Target, a nonstructural protein from Microvirus sp. (possibly a single domain of it): MLKDMFTVFDAAAKTFCIPFFSENISTAMRAFQYAANDPQSEISKYPADYTLFHFGTFDHSTCEITTITPAALANALTLVIKPEVNTDV

Starting antibody Fv: VH: QVKLVQSGAEVKKPGASVKVSCKASGYTDKYYRDAWVRQAPGQGLEWIGEILPEDDLANYAQKFQGRATMTADTSTSTVYMELSSLRSEDTAVYYCARLDLTSSRKMVWGQGTTVTVSS VL: DIQMTQSPSSLSASVGDRVTITCQASQDIGKFLNWYQQKPGKAPKLLIYYAKRLQSGVPSRFSGSGSGTDYTFTISSLQPEDIATYYCQQGMWAPRTFGGGTKVEIK

Computed backbone of the complex, before any changes:
């Protein structure tokens, strides 16, 4: 059974953060969206600086890592939840 | 093998809207990124936007923000791009391109859709 | 937006010549750079991704190199079927901007 491997690029620091695993792309995207909207997260403070990448798999039955060419999935700015326009009527 | 087939050529008047479709046939994973790119006559390639349908995520170039809308119908394997408030400078060939987000990382392009905007 | 400056805008070369095209990004794009070939009336075709990796089925005479802001595309021995326009594209940030293109012709 495979887990997907992800990292986040920090454009201000010009570095990729410590990688993390997730069940699939959607679960990583959800975690990244949560971070983009968490006021205590650096990602929510400077969302344009952070980009989620997918770059590998981990086989948790064999402990084998297989890398794939990194793919940019989303910039955190696009995942910031914007409130709907407030209506008084 | 994935193949992208786009809707047919369109002729529109200024101020109208156009909706181009991009239908995938063949096997595709649910994780992919579709981009829309256009090319005006004699000009280079211009990125319009992209969509990740499984994650309900879309990005648009600022030039197209507010005018372009991309949507997906995963039940029919079709992605749409609608461009509103058309002008003569929107005359171009519009392409969809799919990046497979699996380990294959394959990219496939549609054949293009010619959109002509003339008064 | 990342500006991609591609040069030259056109070139002519003989069959067998080494052809070199350059692409410069307005900021560091971390090797997230693609090279496309486009023949008249056709959709672009991805040749190289991640600066130097060949797409499956692409002949080995095509190569790419570079990092940071400066990237190079090379055809080691130009063939008649290589007449096309070539584009770079950065894939680090959206909008995923293209270079202006390089039209390659045979003398």
């Amino acid at each position: 059974m495979l887990k997907d491997m992800f990292t986040v690029f920090d454009a201000a620091a010009k570095t990729f953060c410590i990688p993390f695993f997730s069940e699939n792309i959607s679960t990583a995207m959800r975690a990244f969206q949560y971070a983009a909207n968490d006021p205590q997260s650096e990602i929510s403070k400077y969302p344009a600086d952070y980009t989620l990448f997918h770059f590998g798999t981990f086989d948790h039955s064999t402990c084998e890592i297989t890398t794939i060419t990194p793919a940019a999935l989303a910039n955190a700015l696009t995942l910031v939840i914007k409130p709907e326009v407030n209506t008084d009527v | 093998q994935v193949k992208l087939v786009q809707s047919g050529a369109e002729v529109k008047k200024p101020g109208a809207s156009v909706k181009v479709s991009c239908k995938a046939s063949g096997y595709t994973d649910k994780y992919y990124r579709d981009a829309w790119v256009r090319q005006a006559p004699g000009q280079g390639l211009e990125w319009i936007g992209e969509i990740l349908p499984e994650d309900d995520l879309a990005n648009y170039a600022q030039k197209f923000q507010g005018r372009a809308t991309m949507t997906a119908d995963t039940s029919t394997s079709t992605v749409y791009m609608e461009l509103s408030s058309l002008r003569s400078e929107d005359t171009a060939v519009y392409y969809c391109a799919r990046l497979d987000l699996t380990s294959s990382r394959k990219m496939v392009w549609g054949q293009g859709t010619t959109v002509t905007v003339s008064s | 937006d990342i500006q991609m400056t591609q040069s030259p805008s056109s070139l002519s070369a003989s069959v067998g010549d080494r052809v070199t095209i350059t692409c410069q990004a307005s900021q560091d794009i971390g090797k997230f750079l693609n090279w496309y070939q486009q023949k008249p009336g056709k959709a672009p075709k991805l040749l190289i991704y991640y600066a130097k990796r060949l797409q499956s089925g692409v002949p080995s005479r095509f190569s790419g190199s570079g990092s940071g802001t400066d990237y190079t595309f090379t055809i080691s021995s130009l063939q008649p079927e290589d007449i096309a326009t070539y584009y770079c594209q950065q894939g680090m940030w959206a909008p995923r901007t293209f270079g202006g293109g390089t039209k390659v012709e045979i003398k």

The site spanned target strands carrying F9, F16, F53, H54 and A71–N75, helical residues I25, S26, M29 and T78, and the I68–P70 loop. All structures and binding outcomes here were computed, not measured. Residues are numbered sequentially along each chain; binder residues are labelled VH or VL, and all others belong to the target. Each step mutated the reference, the best design up to that point.

## Step 1

VH L101→V with VL R96→L was predicted to weaken binding sharply. VH L101, in CDR-H3, had rested against I25 and L73, while VL R96 only grazed A72. The variant could not be placed reliably, so its contacts offered no explanation. The starting design remained the reference.

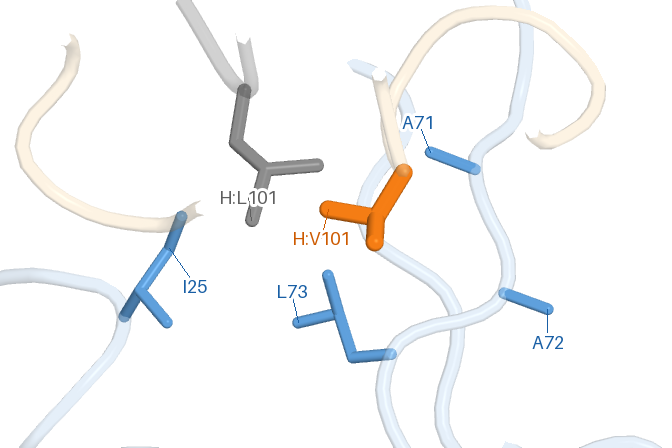
VH L101→V laid onto the earlier pose near I25, A71, A72 and L73, with the old side chain gray, the new one orange and target residues blue. These views use one predicted model apiece and draw its polar contacts as dashes; the text counts only contacts that most of the models share.

## Step 2

With VL G30→L and VL A94→Y, the modelled interface improved. Neither original residue had held a steady contact. VL L30 reached F9 and F16, while VL Y94, in CDR-L3, lay against A74 and N75 and hydrogen-bonded to the L73 backbone. VL R96 gained a bond to the A72 backbone, though VH L57 left A74. Larger side chains probably filled unused space, and both were kept.

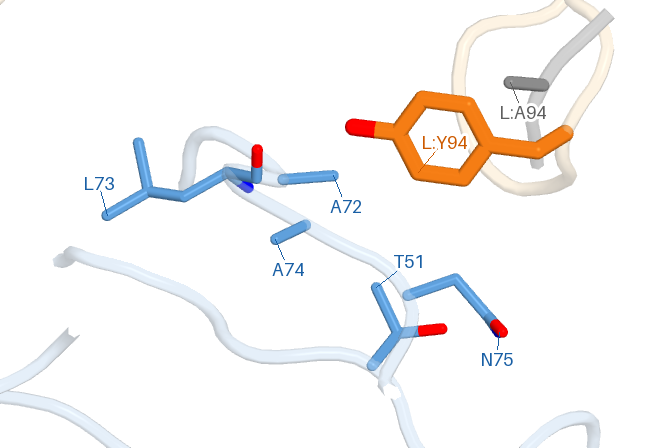
VL A94→Y beside target T51 and A72–N75.

## Step 3

VH R33→L, VL M92→L and VL W93→L together outperformed the reference in silico. The VH mutation gave up a hydrogen bond to the A72 backbone, and VL Y94 gained one there while also reaching T51. VL L92 retained F9 and F53; VL L93 kept F9 but lost A11. Leucine apparently sufficed against this aromatic patch, although no single mutation could be credited. All three were carried forward.

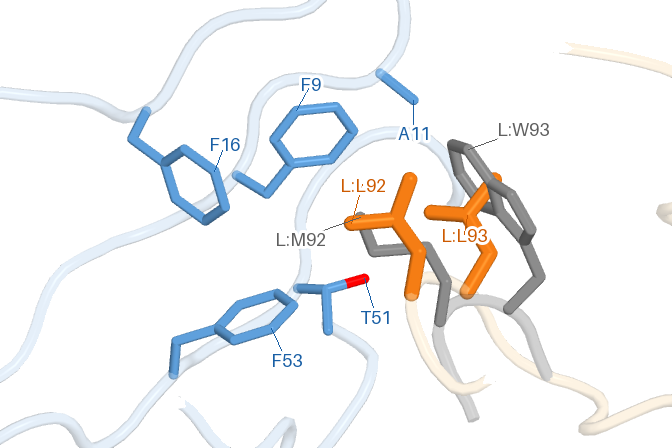
VL M92→L and VL W93→L near target F9, A11, F16, T51 and F53.

## Step 4

The combination VL Y49→L, VL Y50→A and VL Y94→G underperformed in silico and was dropped. Framework residue VL L49 still met T69, but VL A50 lost P70 and barely reached T69. Glycine at VL 94 abandoned all of tyrosine's contacts, including hydrogen bonds to the A72–A74 backbone. The two truncations seemed the likeliest causes.

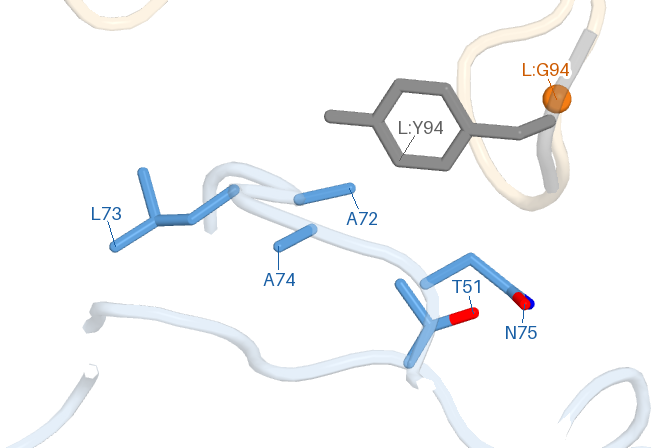
VL Y94→G beside target T51 and A72–N75.

## Step 5

Predicted binding weakened with VH Y31→D and VH R105→D, leaving the reference unchanged. VH Y31, in CDR-H1, had hydrogen-bonded to N24 and S26; aspartate kept only an I25 contact and brought its negative charge near D4. VH R105 had bonded to H54 and the H54 and T69 backbones, whereas aspartate managed just a bond to T69. A short carboxylate cannot donate to backbone carbonyls as arginine can, which may have contributed.

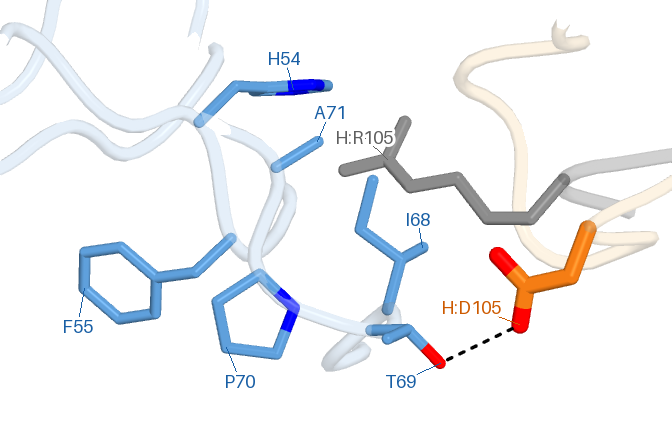
VH R105→D near target H54, F55 and I68–A71.

## Step 6

The modelled interface deteriorated with VH L101→F, VL Y49→F and VL G91→A. VH F101 kept I25 and L73 and added A71, VL F49 still met T69, and VL A91 remained marginal at A72. These contacts did not explain the decline. None of the mutations was kept.

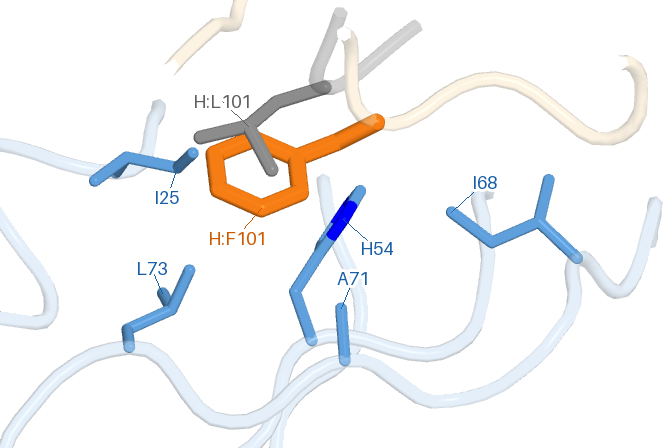
VH L101→F among target I25, H54, I68, A71 and L73.

## Step 7

VH L101→D plus VL Y49→R fell far behind the reference in silico and was discarded. Neither new residue held a steady contact, the pose shifted, and VH D55 lost S26. Burying a carboxylate between I25 and L73 would be costly and plausibly displaced the binder, though the arginine may have shared responsibility.

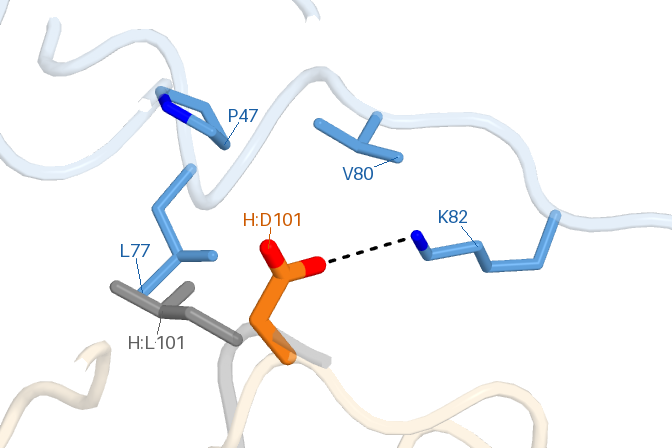
VH L101→D with the old binder laid onto the new pose, near target P47, L77, V80 and K82.

## Step 8

A large loss in predicted binding followed VH R105→E and VL Y94→I. Glutamate touched T69 but reproduced none of arginine's hydrogen bonds. Isoleucine contacted A72 and A74 without bonding to the backbone, and VH L101 lost I25. Hydrophobic contact alone seemed a poor substitute for the two polar networks. The reference stood.

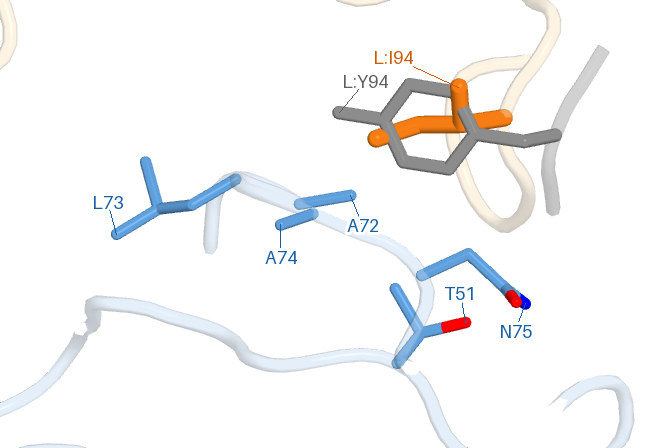
VL Y94→I beside target T51 and A72–N75.

## Step 9

With VL Y50→E and VL Y94→S, the modelled interface deteriorated markedly, so neither was retained. Glutamate only brushed T69 and P70, and VL R53 lost its bond to T69. Serine made no steady contact, suggesting that a hydroxyl at VL 94 needed the ring's reach and surface.

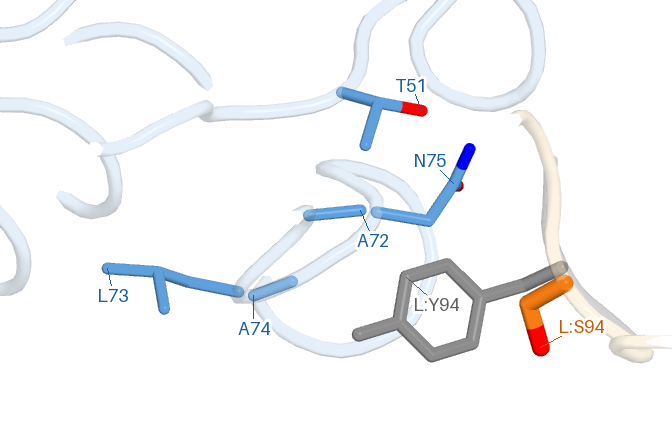
VL Y94→S beside target T51 and A72–N75.

## Step 10

VH L57→V and VH L99→R were together predicted to strengthen binding, and the pair entered the reference. Valine, in CDR-H2, preserved leucine's contacts with M29 and L79; VH 99 had no steady contact before or after. New hydrogen bonds joined the VH A58 backbone to T78 and VH Y31 to the S26 backbone. The benefit may therefore have been indirect, through loop positioning.

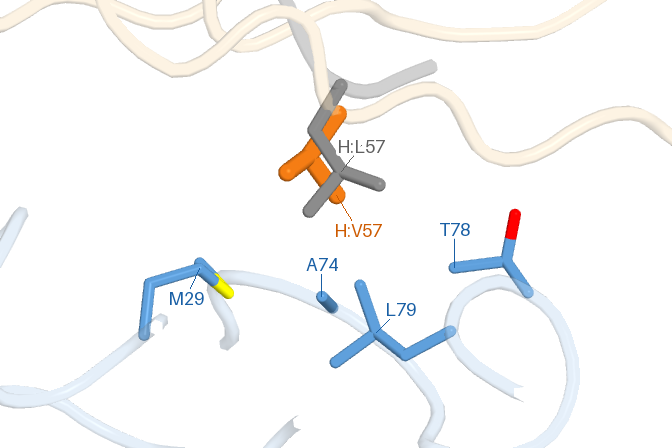
VH L57→V near target M29, A74, T78 and L79.

## Step 11

The variant carrying VH Y31→D, VH E54→I and VH T102→R underperformed in silico and was set aside. Arginine formed a salt bridge with D4, and VH 54 stayed peripheral at S26. Aspartate again forfeited the N24 and S26 hydrogen bonds, which probably outweighed the new charge pair.

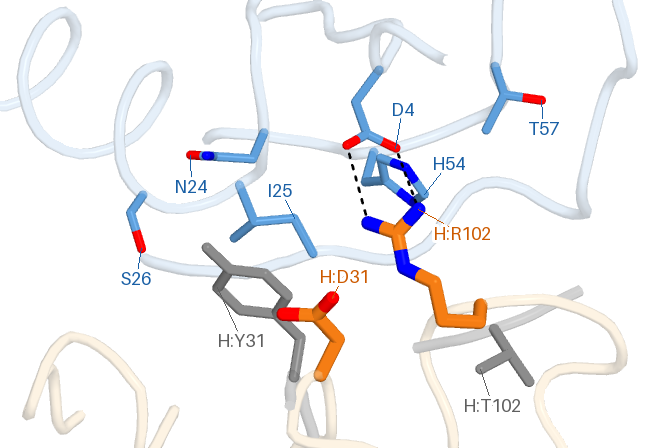
VH Y31→D and VH T102→R near target D4, N24, I25, S26, H54 and T57.

## Step 12

VH D55→V, VH D56→G and VL G91→Q were predicted to weaken binding and went no further. Valine added contact with M29 but could not hydrogen-bond to S26 as aspartate had. VH Y31 traded its N24 and S26 bonds for D4 and the I25 backbone. The other two positions made little or no contact, so disruption around S26 was a plausible cause.

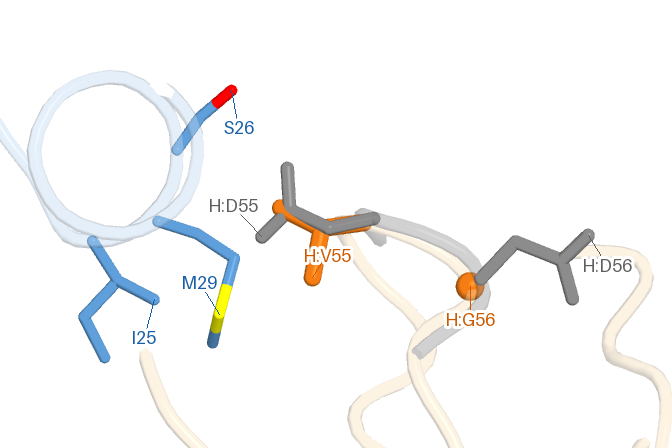
VH D55→V and VH D56→G near target I25, S26 and M29.

## Step 13

After VH D55→H, VL L30→V and VL F32→L, the modelled interface deteriorated, and the reference was retained. Histidine kept the S26 bond and added I25 and M29, but VH A58 and VH N59 lost T78. VL V30 met F16 instead of F9, while VL L32 lost F16. Either a displaced CDR-H2 or thinner coverage of the phenylalanines could have been responsible.

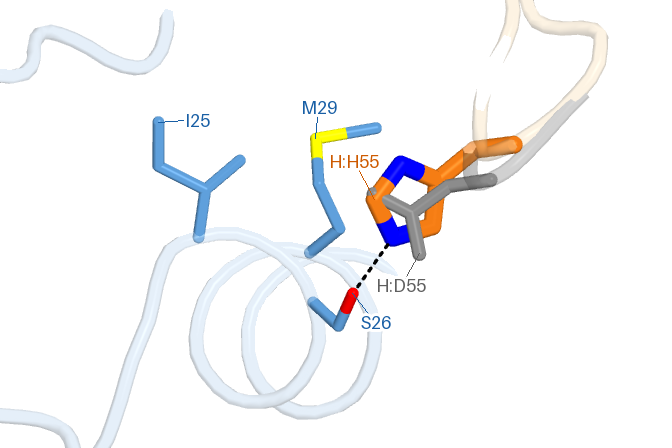
VH D55→H near target I25, S26 and M29.

## Step 14

Pairing VH D55→V with VH K106→R lowered predicted binding, and both were rejected. The binder adopted a different pose, with valine against A48 rather than S26; VH 106 made no steady contact in either design. Aspartate may have helped fix the orientation, although valine had stayed beside S26 in step 12.

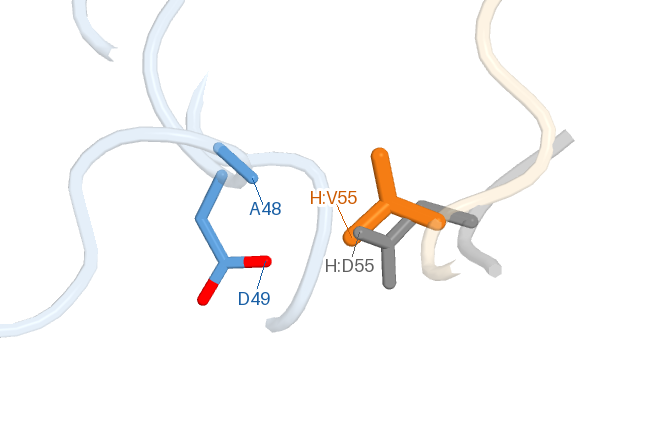
VH D55→V with the old binder laid onto the new pose, near target A48 and D49.

## Step 15

VH T102→R with VL R96→K left predicted binding essentially unchanged, and the reference stayed. Arginine bridged to D4 and touched I25, while lysine preserved the A72 backbone bond. VH S103 lost I68 and VL Y50 lost P70, perhaps cancelling the gain. This suggested that the decline in step 11 came mainly from the other two mutations there.

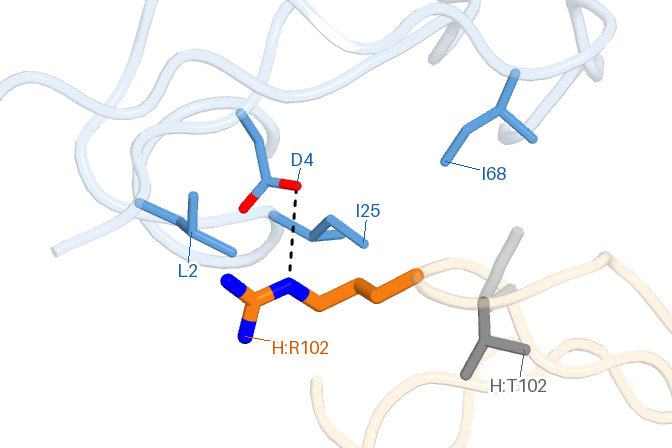
VH T102→R near target L2, D4, I25 and I68.

## Final design and site preferences

The best design came from step 10: VH: QVKLVQSGAEVKKPGASVKVSCKASGYTDKYYLDAWVRQAPGQGLEWIGEILPEDDVANYAQKFQGRATMTADTSTSTVYMELSSLRSEDTAVYYCARRDLTSSRKMVWGQGTTVTVSS VL: DIQMTQSPSSLSASVGDRVTITCQASQDILKFLNWYQQKPGKAPKLLIYYAKRLQSGVPSRFSGSGSGTDYTFTISSLQPEDIATYYCQQGLLYPRTFGGGTKVEIK

It carried VH R33→L, VH L57→V, VH L99→R, VL G30→L, VL M92→L, VL W93→L and VL A94→Y. It far outperformed the start in silico, with a confidently modelled interface.

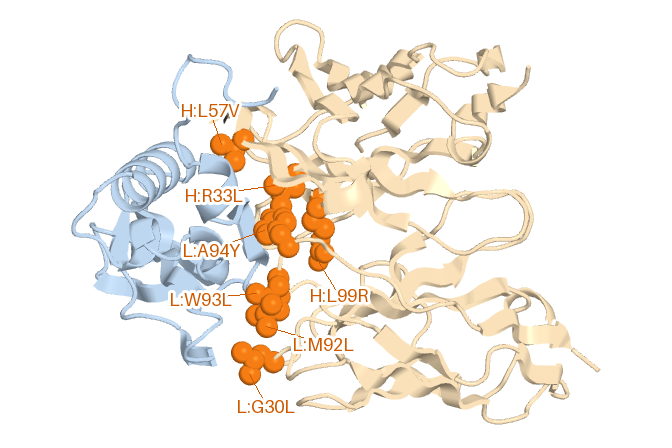
The final complex, with the target pale blue, the binder pale orange and side chains that differ from the start as orange spheres.

Because mutations were always combined, individual preferences remained inferences. The predictions favored side chains that both covered the target and hydrogen-bonded to it: tyrosine at VL 94 along A72–N75, arginine at VH 105 against H54 and T69, and tyrosine at VH 31 with aspartate at VH 55 around N24 and S26. They also favored nonpolar coverage: leucine at VH 101 between I25 and L73, valine at VH 57 on M29 and L79, leucines at VL 30, 92 and 93 around F9, and aromatics at VL 32 and 50 over F16, F53 and P70.

They disfavored acidic replacements at VH 31, 101 and 105 or VL 50, smaller residues in place of VL Y94, and the substitutions tried for VH L101 and VH D55. A salt bridge to D4 brought no net predicted gain in either variant that formed it.